The binder covers a surface made mostly of loops, where a hydrophobic patch lies among lysines and glutamates. This surface belongs to an AMP-binding enzyme C-terminal domain-containing protein from a marine sediment metagenome.

Target sequence: MDEDGYITIVDRTKDMIIVSGYKVFSVEVDDKLNKHPAIELCSTVGLPDPDRPGSEIVKLYVLLKKGFEASEETKTDILKFAQENLAKYKVPKIIEILEELPLTSIGKVDKKLLRNK

Starting antibody Fv: VH: EVQLQESGPSLVKPSQTLSLTCSVTGDAVSAYLRSWIRKFPGNKLEYMGYINPKGKLYYHPSLKSRISITRDTSKNQYYLQLNSVTTEDTATYYCARGNLDYWGQGTSVTVSS VL: DIVLTQSPATLSVTPGDSVSLSCRASQSIRIHLHWYQQKSHESPRLLIKYIVILESGIPSRFSGSGSGTDFTLSINSVETEDFGMYFCQQDKTDPETFGGGTKLEIK

Structure prediction before any mutation:
Amino acid sequence: MDEDGYITIVDRTKDMIIVSGYKVFSVEVDDKLNKHPAIELCSTVGLPDPDRPGSEIVKLYVLLKKGFEASEETKTDILKFAQENLAKYKVPKIIEILEELPLTSIGKVDKKLLRNK
Amino acid sequence: EVQLQESGPSLVKPSQTLSLTCSVTGDAVSAYLRSWIRKFPGNKLEYMGYINPKGKLYYHPSLKSRISITRDTSKNQYYLQLNSVTTEDTATYYCARGNLDYWGQGTSVTVSS
Amino acid sequence: DIVLTQSPATLSVTPGDSVSLSCRASQSIRIHLHWYQQKSHESPRLLIKYIVILESGIPSRFSGSGSGTDFTLSINSVETEDFGMYFCQQDKTDPETFGGGTKLEIK
Repeated sequence: MDEDGYITIVDRTKDMIIVSGYKVFSVEVDDKLNKHPAIELCSTVGLPDPDRPGSEIVKLYVLLKKGFEASEETKTDILKFAQENLAKYKVPKIIEILEELPLTSIGKVDKKLLRNK
Repeated sequence: EVQLQESGPSLVKPSQTLSLTCSVTGDAVSAYLRSWIRKFPGNKLEYMGYINPKGKLYYHPSLKSRISITRDTSKNQYYLQLNSVTTEDTATYYCARGNLDYWGQGTSVTVSS
Repeated sequence: DIVLTQSPATLSVTPGDSVSLSCRASQSIRIHLHWYQQKSHESPRLLIKYIVILESGIPSRFSGSGSGTDFTLSINSVETEDFGMYFCQQDKTDPETFGGGTKLEIK
């Protein structure tokens, strides 16, 4: 049973991303980037880095608010926002815009489904 | 801190143009999609249209021949014009942001002789 | 246009009761279903977006469920401030449309 509010404790084992020895917490990245005017929902995941075993790359999935186009200009604007608000190693290397994000029954983005996409 | 406030006439005669202003504080009018919605007597809500951050417009098909949505970034306002009104346009008019997370207080407009 | 049908039109309950409000879409809207509350003389207030996501500041007694065409707003232990109108809304397909509303009133 989780406590209501801004923190869900149930599935934290997949909330951490290791980028060249640095810890990146996806909840922190998500919370910061959700403040971008074009972002309706977003979810950060780590993908295995094929060039560095044991390390990951940061990927951001984004659902845009209505009225914003899924364009390279929009991705560039989101990237600039991330660079201004996050330490460099936390900045997503990949931004993918989706028409829908998978959701759990308690209203959180289902990161497990996103990792296996 | 985000606030939207509608202003304009409360009484408009048939065949005239209804003009409403939405004044925005707490964010930039051009940073979000800006909508107009109306509520008829009897609690029926109708989504009228929007202007998006790049200035693209959408209008409900039933209103397309009569509606105009514009904005003024220097005043941080956006506007509704509805031409050739009839008594069927009597409603409370709301401005709203984006995915309808912020609404104005609403302004009641009666179309009557 | 996508028609959203809300039922019942009116629901009379005693504070402390738990209730469910129905919204049905004329075709699939996938996850693009949102819920609003409107009390007398107030503007609509977003409660839940994308079927299940509780908006910031909304009490946890509110929840949403459903998928595709059949959606439910649930209120666990209704409080006196919860009485008013409830609307569902879809924004998958233009024009965006609202349901006809359910009035939640005190018995």

All structures and outcomes here are computed predictions, untested by experiment. The prefixes H: and L: mark the antibody's heavy and light chains, each numbered sequentially, and unprefixed residues belong to the target. Each mutant is compared with the parent, the best design so far.

## Mutant 1

L:Y50 rests against E40 and L63, while L:S56 has no stable target contact. What follows from Y to V at position L:50 with S to N at position L:56?

Result: The pair is predicted to be strongly deleterious, and no reliable binding mode emerges. Losing the ring is the likelier cause, though neither mutation is tested alone.

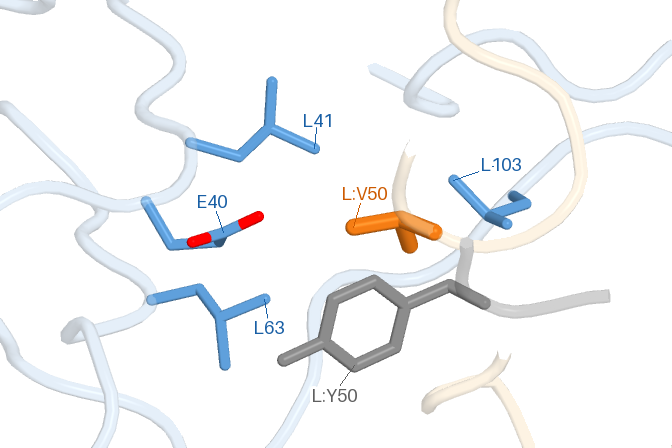
Y to V at position L:50, with the old side chain gray, the new one orange, and target residues E40, L41, L63 and L103 blue. These views use one predicted model apiece and draw its polar contacts as dashes; the text counts only contacts that most of the models share.

## Mutant 2

L:V52 lies against L103 and G107. What if V to S at position L:52 accompanies Y to V at position L:50, which replaces the ring touching E40 and L63?

Result: This mutant ranks far worse, and its placement is uncertain. Shrinking both side chains may leave the hydrophobic patch poorly covered.

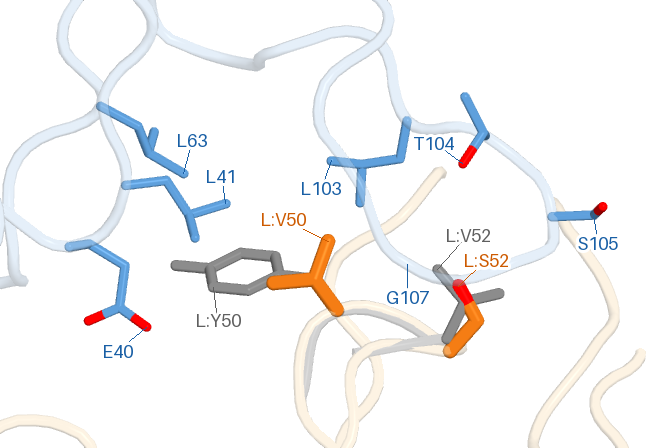
Y to V at position L:50 and V to S at position L:52, overlaid on the parent's pose near E40, L63, L103 and G107.

## Mutant 3

H:P53 contacts F68. How does P to G at position H:53 fare?

Result: The mutation is predicted to be damaging, with no dependable contacts to inspect. Glycine probably gives up both nonpolar contact and the stiffness that proline lends CDR-H2.

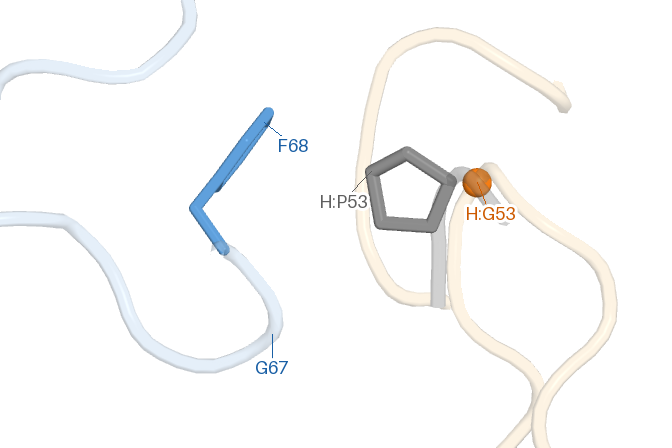
P to G at position H:53, beside G67 and F68.

## Mutant 4

L:V52 and L:I53 both cover L103 and G107, and L:I53 also reaches L41. What is the effect of V to Q at position L:52 with I to Y at position L:53?

Result: The design ranks far worse and cannot be placed reliably. Because G107 has no side chain, the binder can approach closely, perhaps too closely for larger residues.

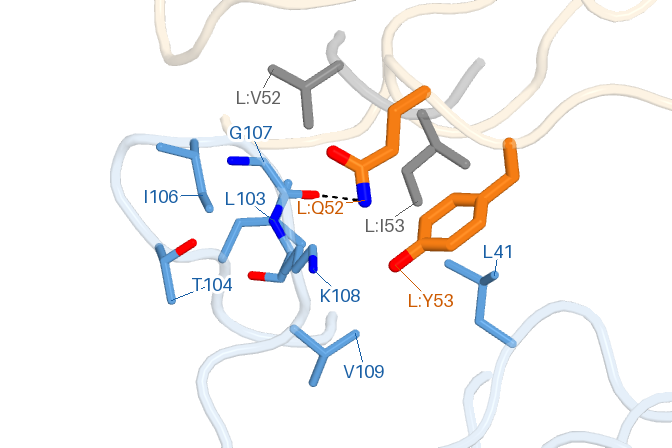
V to Q at position L:52 and I to Y at position L:53, near L41, L103 and G107.

## Mutant 5

L:H32 hydrogen-bonds to E100, and L:Y50 meets E40 and L63. What happens with H to K at position L:32 and Y to E at position L:50?

Result: Together they are predicted to be highly damaging. The new geometry is unresolved, but a glutamate facing E40 plausibly brings repulsion.

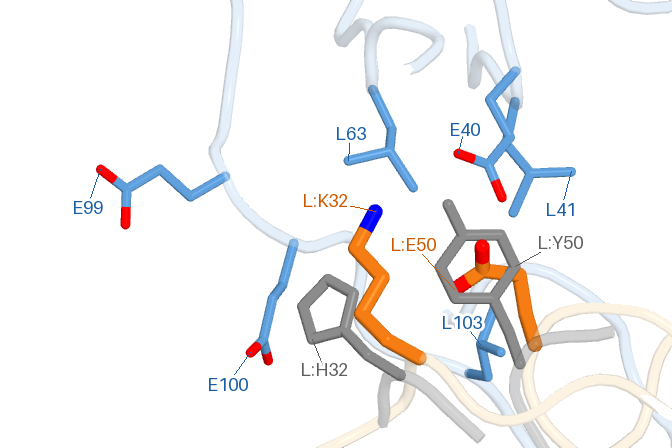
H to K at position L:32 and Y to E at position L:50, near E40, L63 and E100.

## Mutant 6

How does Y to I at position L:50, on its own, compare with keeping the tyrosine against E40 and L63?

Result: It is predicted to be neutral, and the parent is retained. Isoleucine contacts E40 and L41, and L:K49 gains a hydrogen bond to the E40 backbone, while some heavy-chain packing on K66 and G67 disappears. An aromatic ring thus seems dispensable here if enough hydrophobic bulk remains.

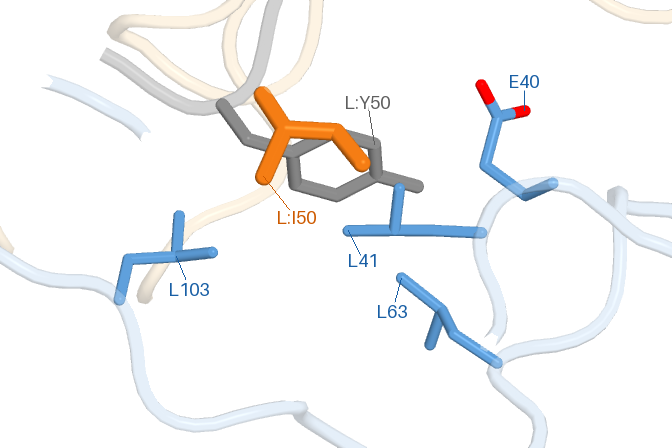
Y to I at position L:50, among E40, L41, L63 and L103.

## Mutant 7

H:N99 hydrogen-bonds to E40 and the K66 backbone, while E100 forms a salt bridge with L:R30 and a hydrogen bond with L:H32. What comes of N to R at position H:99, R to N at position L:30 and H to N at position L:32?

Result: The combination ranks far worse, leaving no trustworthy pose. Disrupted polar pairing on either chain could be responsible.

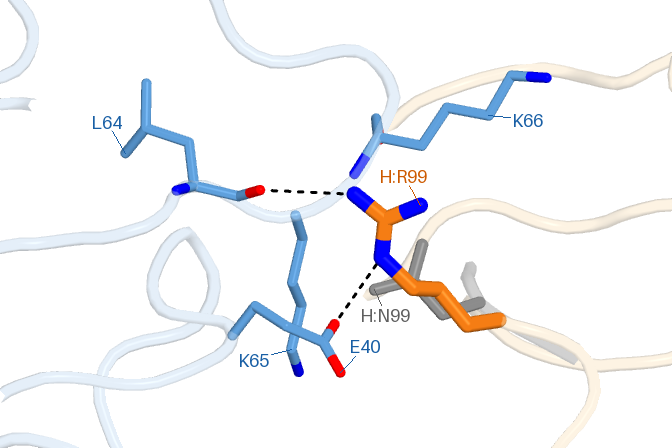
N to R at position H:99, near E40, K65 and K66.

## Mutant 8

H:Y32 touches P37 and K65, L:I31 touches E100, and L:I53 covers L41, L103 and G107. How do Y to R at position H:32, I to P at position L:31 and I to Y at position L:53 fare?

Result: They are predicted to be severely deleterious, with the binding mode unclear. Positive charge near K65, a distorted CDR-L1 and crowding at G107 are all possible causes.

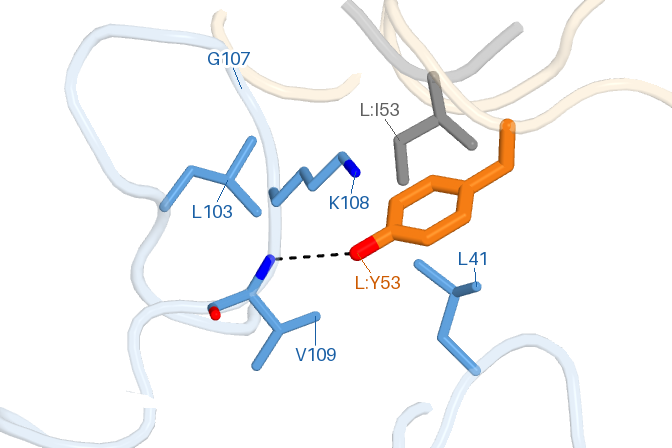
I to Y at position L:53, near L41, L103 and G107.

## Mutant 9

H:Y50 leans on K66, H:N52 hydrogen-bonds to the G67 backbone, and L:Y50 contacts E40 and L63. What follows from Y to Q at position H:50, N to P at position H:52 and Y to V at position L:50?

Result: Against the parent, this ranks far worse. No convincing complex is modelled, so lost packing and a reshaped CDR-H2 remain conjectures.

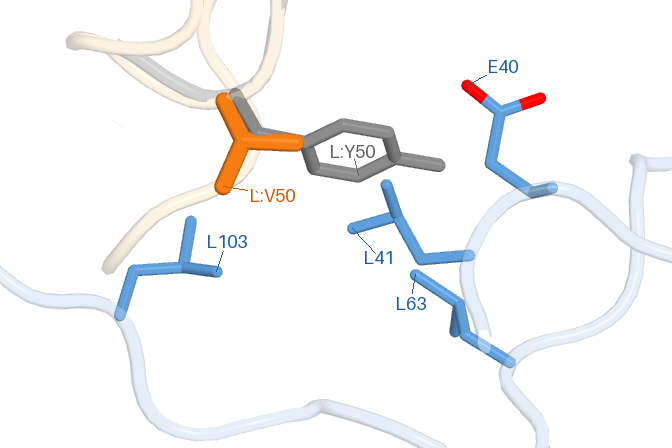
Y to V at position L:50, overlaid on the parent's pose near E40, L41 and L63.

## Mutant 10

H:L33 sits against K66 and G67, L:I31 against E100, and L:Y50 against E40 and L63. What about L to Y at position H:33, I to V at position L:31 and Y to R at position L:50?

Result: The set is predicted to be very damaging, and its contacts are uncertain. Arginine may suit the nearby leucines poorly, or the new tyrosine may crowd K66.

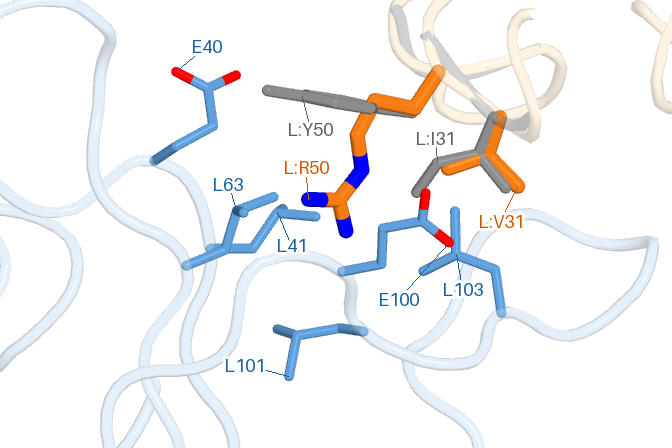
Y to R at position L:50 and I to V at position L:31, overlaid on the parent's pose near E40, L63 and E100.

## Mutant 11

H:L33 offers a nonpolar surface to K66 and G67. What does L to E at position H:33 do?

Result: It is predicted to be strongly beneficial, and this mutant becomes the parent. H:E33 stays against K66, which gains a hydrogen bond from the H:G98 backbone. H:P53 now touches G67 and H:K54 touches E69, while H:Y50 leaves K66 and H:N52 leaves G67. Negative charge probably complements the lysine, although H:E33 makes no modelled salt bridge.

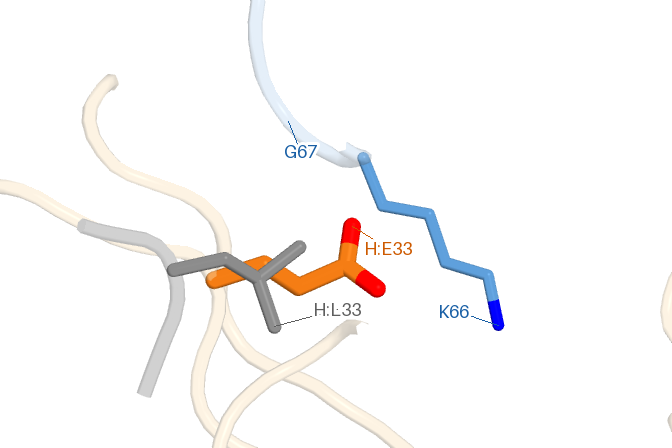
L to E at position H:33, beside K66 and G67.

## Mutant 12

The H:G98 backbone bonds to K66, while H:N99 lies along K65 and K66 and hydrogen-bonds to the latter's backbone. How do G to S at position H:98 and N to S at position H:99 fare?

Result: The mutant ranks far worse, without a settled pose. Serine might restrict the backbone at H:98 or be too short at H:99.

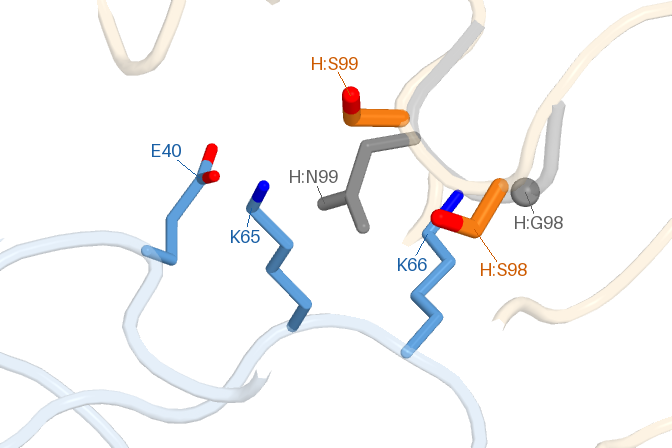
G to S at position H:98 and N to S at position H:99, overlaid on the parent's pose near E40, K65 and K66.

## Mutant 13

H:N99 contacts K65 and K66, and L:I53 covers L41, L103 and G107. What happens with N to F at position H:99 and I to A at position L:53?

Result: These mutations are predicted to be highly deleterious, and the placement is doubtful. Phenylalanine's side chain cannot hydrogen-bond as asparagine's does, and alanine covers little surface, so either could contribute.

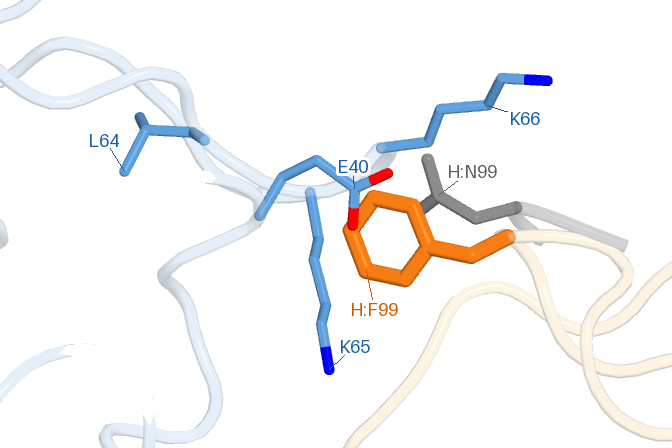
N to F at position H:99, overlaid on the parent's pose near E40, K65 and K66.

## Mutant 14

L:I31 and L:H32 both touch E100, the histidine also through a hydrogen bond. What is the effect of I to M at position L:31 with H to R at position L:32?

Result: The pair is predicted to be advantageous and is carried forward. L:M31 reaches L103 as well as E100, whereas L:R32 only grazes L63, K66 and E99. Elsewhere, H:P53 regains F68 and H:K54 loses its packing against E69. Methionine's longer reach may help, but its contribution is not isolated.

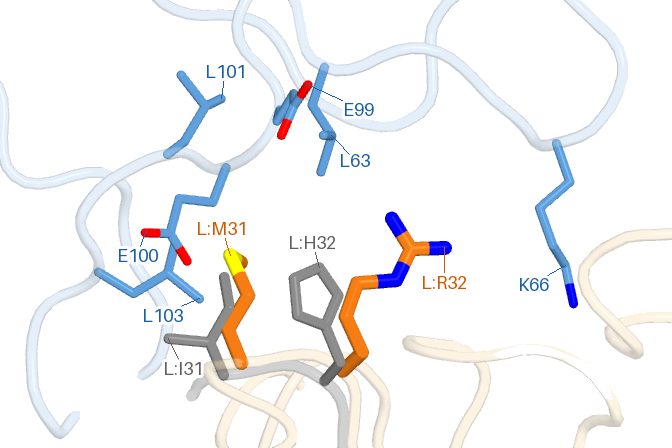
I to M at position L:31 and H to R at position L:32, near K66, E99, E100 and L103.

## Mutant 15

H:A31 just brushes F68, H:R34 makes no lasting target contact, and H:R97 sits near the similarly charged K65. What comes of A to I at position H:31, R to W at position H:34 and R to K at position H:97?

Result: The mutant ranks better, and all three are kept. H:I31 skims P37 and F68, H:W34 has no steady contact, and H:K97 remains near K65. H:Y32 trades K65 for F68 and L:Y50 gains a hydrogen bond to E40, while H:P53 loses F68 and H:K54 loses its salt bridge with E73. The mutated residues' own contacts do not explain the gain, which may be indirect.

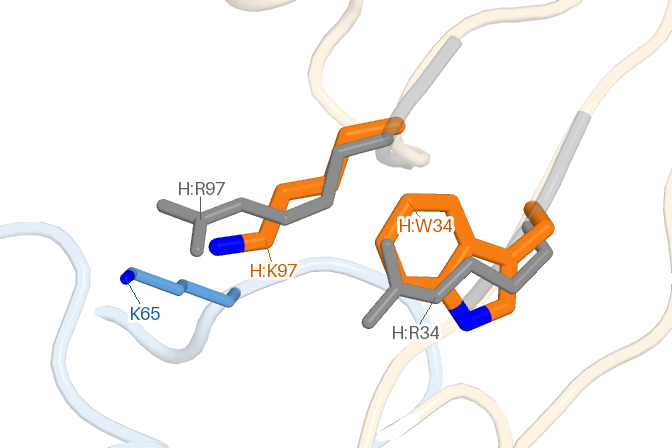
R to K at position H:97 and R to W at position H:34, shown with K65.

## What this target wants

Mutant 15 is the best design overall, ranking far better than the start with a confidently predicted interface.

Final sequences: VH: EVQLQESGPSLVKPSQTLSLTCSVTGDAVSIYEWSWIRKFPGNKLEYMGYINPKGKLYYHPSLKSRISITRDTSKNQYYLQLNSVTTEDTATYYCAKGNLDYWGQGTSVTVSS VL: DIVLTQSPATLSVTPGDSVSLSCRASQSIRMRLHWYQQKSHESPRLLIKYIVILESGIPSRFSGSGSGTDFTLSINSVETEDFGMYFCQQDKTDPETFGGGTKLEIK

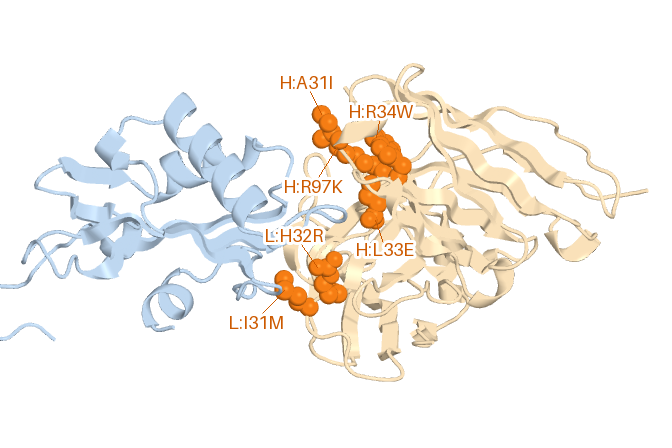
The final complex, with the target pale blue, the binder pale orange and side chains that differ from the start as orange spheres.

The predictions favor acidic and hydrogen-bonding groups around K66. Glutamate at H:33 has the clearest support, as the only mutation predicted to be beneficial alone. In the final model it touches K66 and bonds to the G67 backbone, H:G98 and H:N99 hydrogen-bond to K66, and L:D91 and L:E96 form salt bridges with that lysine.

Over L41, L63, L103 and G107, they favor hydrophobic side chains: tyrosine or isoleucine at L:50, compact L:V52 and L:I53, and possibly L:M31. Elsewhere, H:Y32 covers P37 and F68, while basic L:K49, L:R30 and H:K54 pair with E40, E100 and E69, respectively.

The predictions disfavor glycine at H:53. They also argue against valine or charged residues at L:50, resizing L:V52 or L:I53, and replacing H:G98 or H:N99, though these warnings rest only on combined mutations.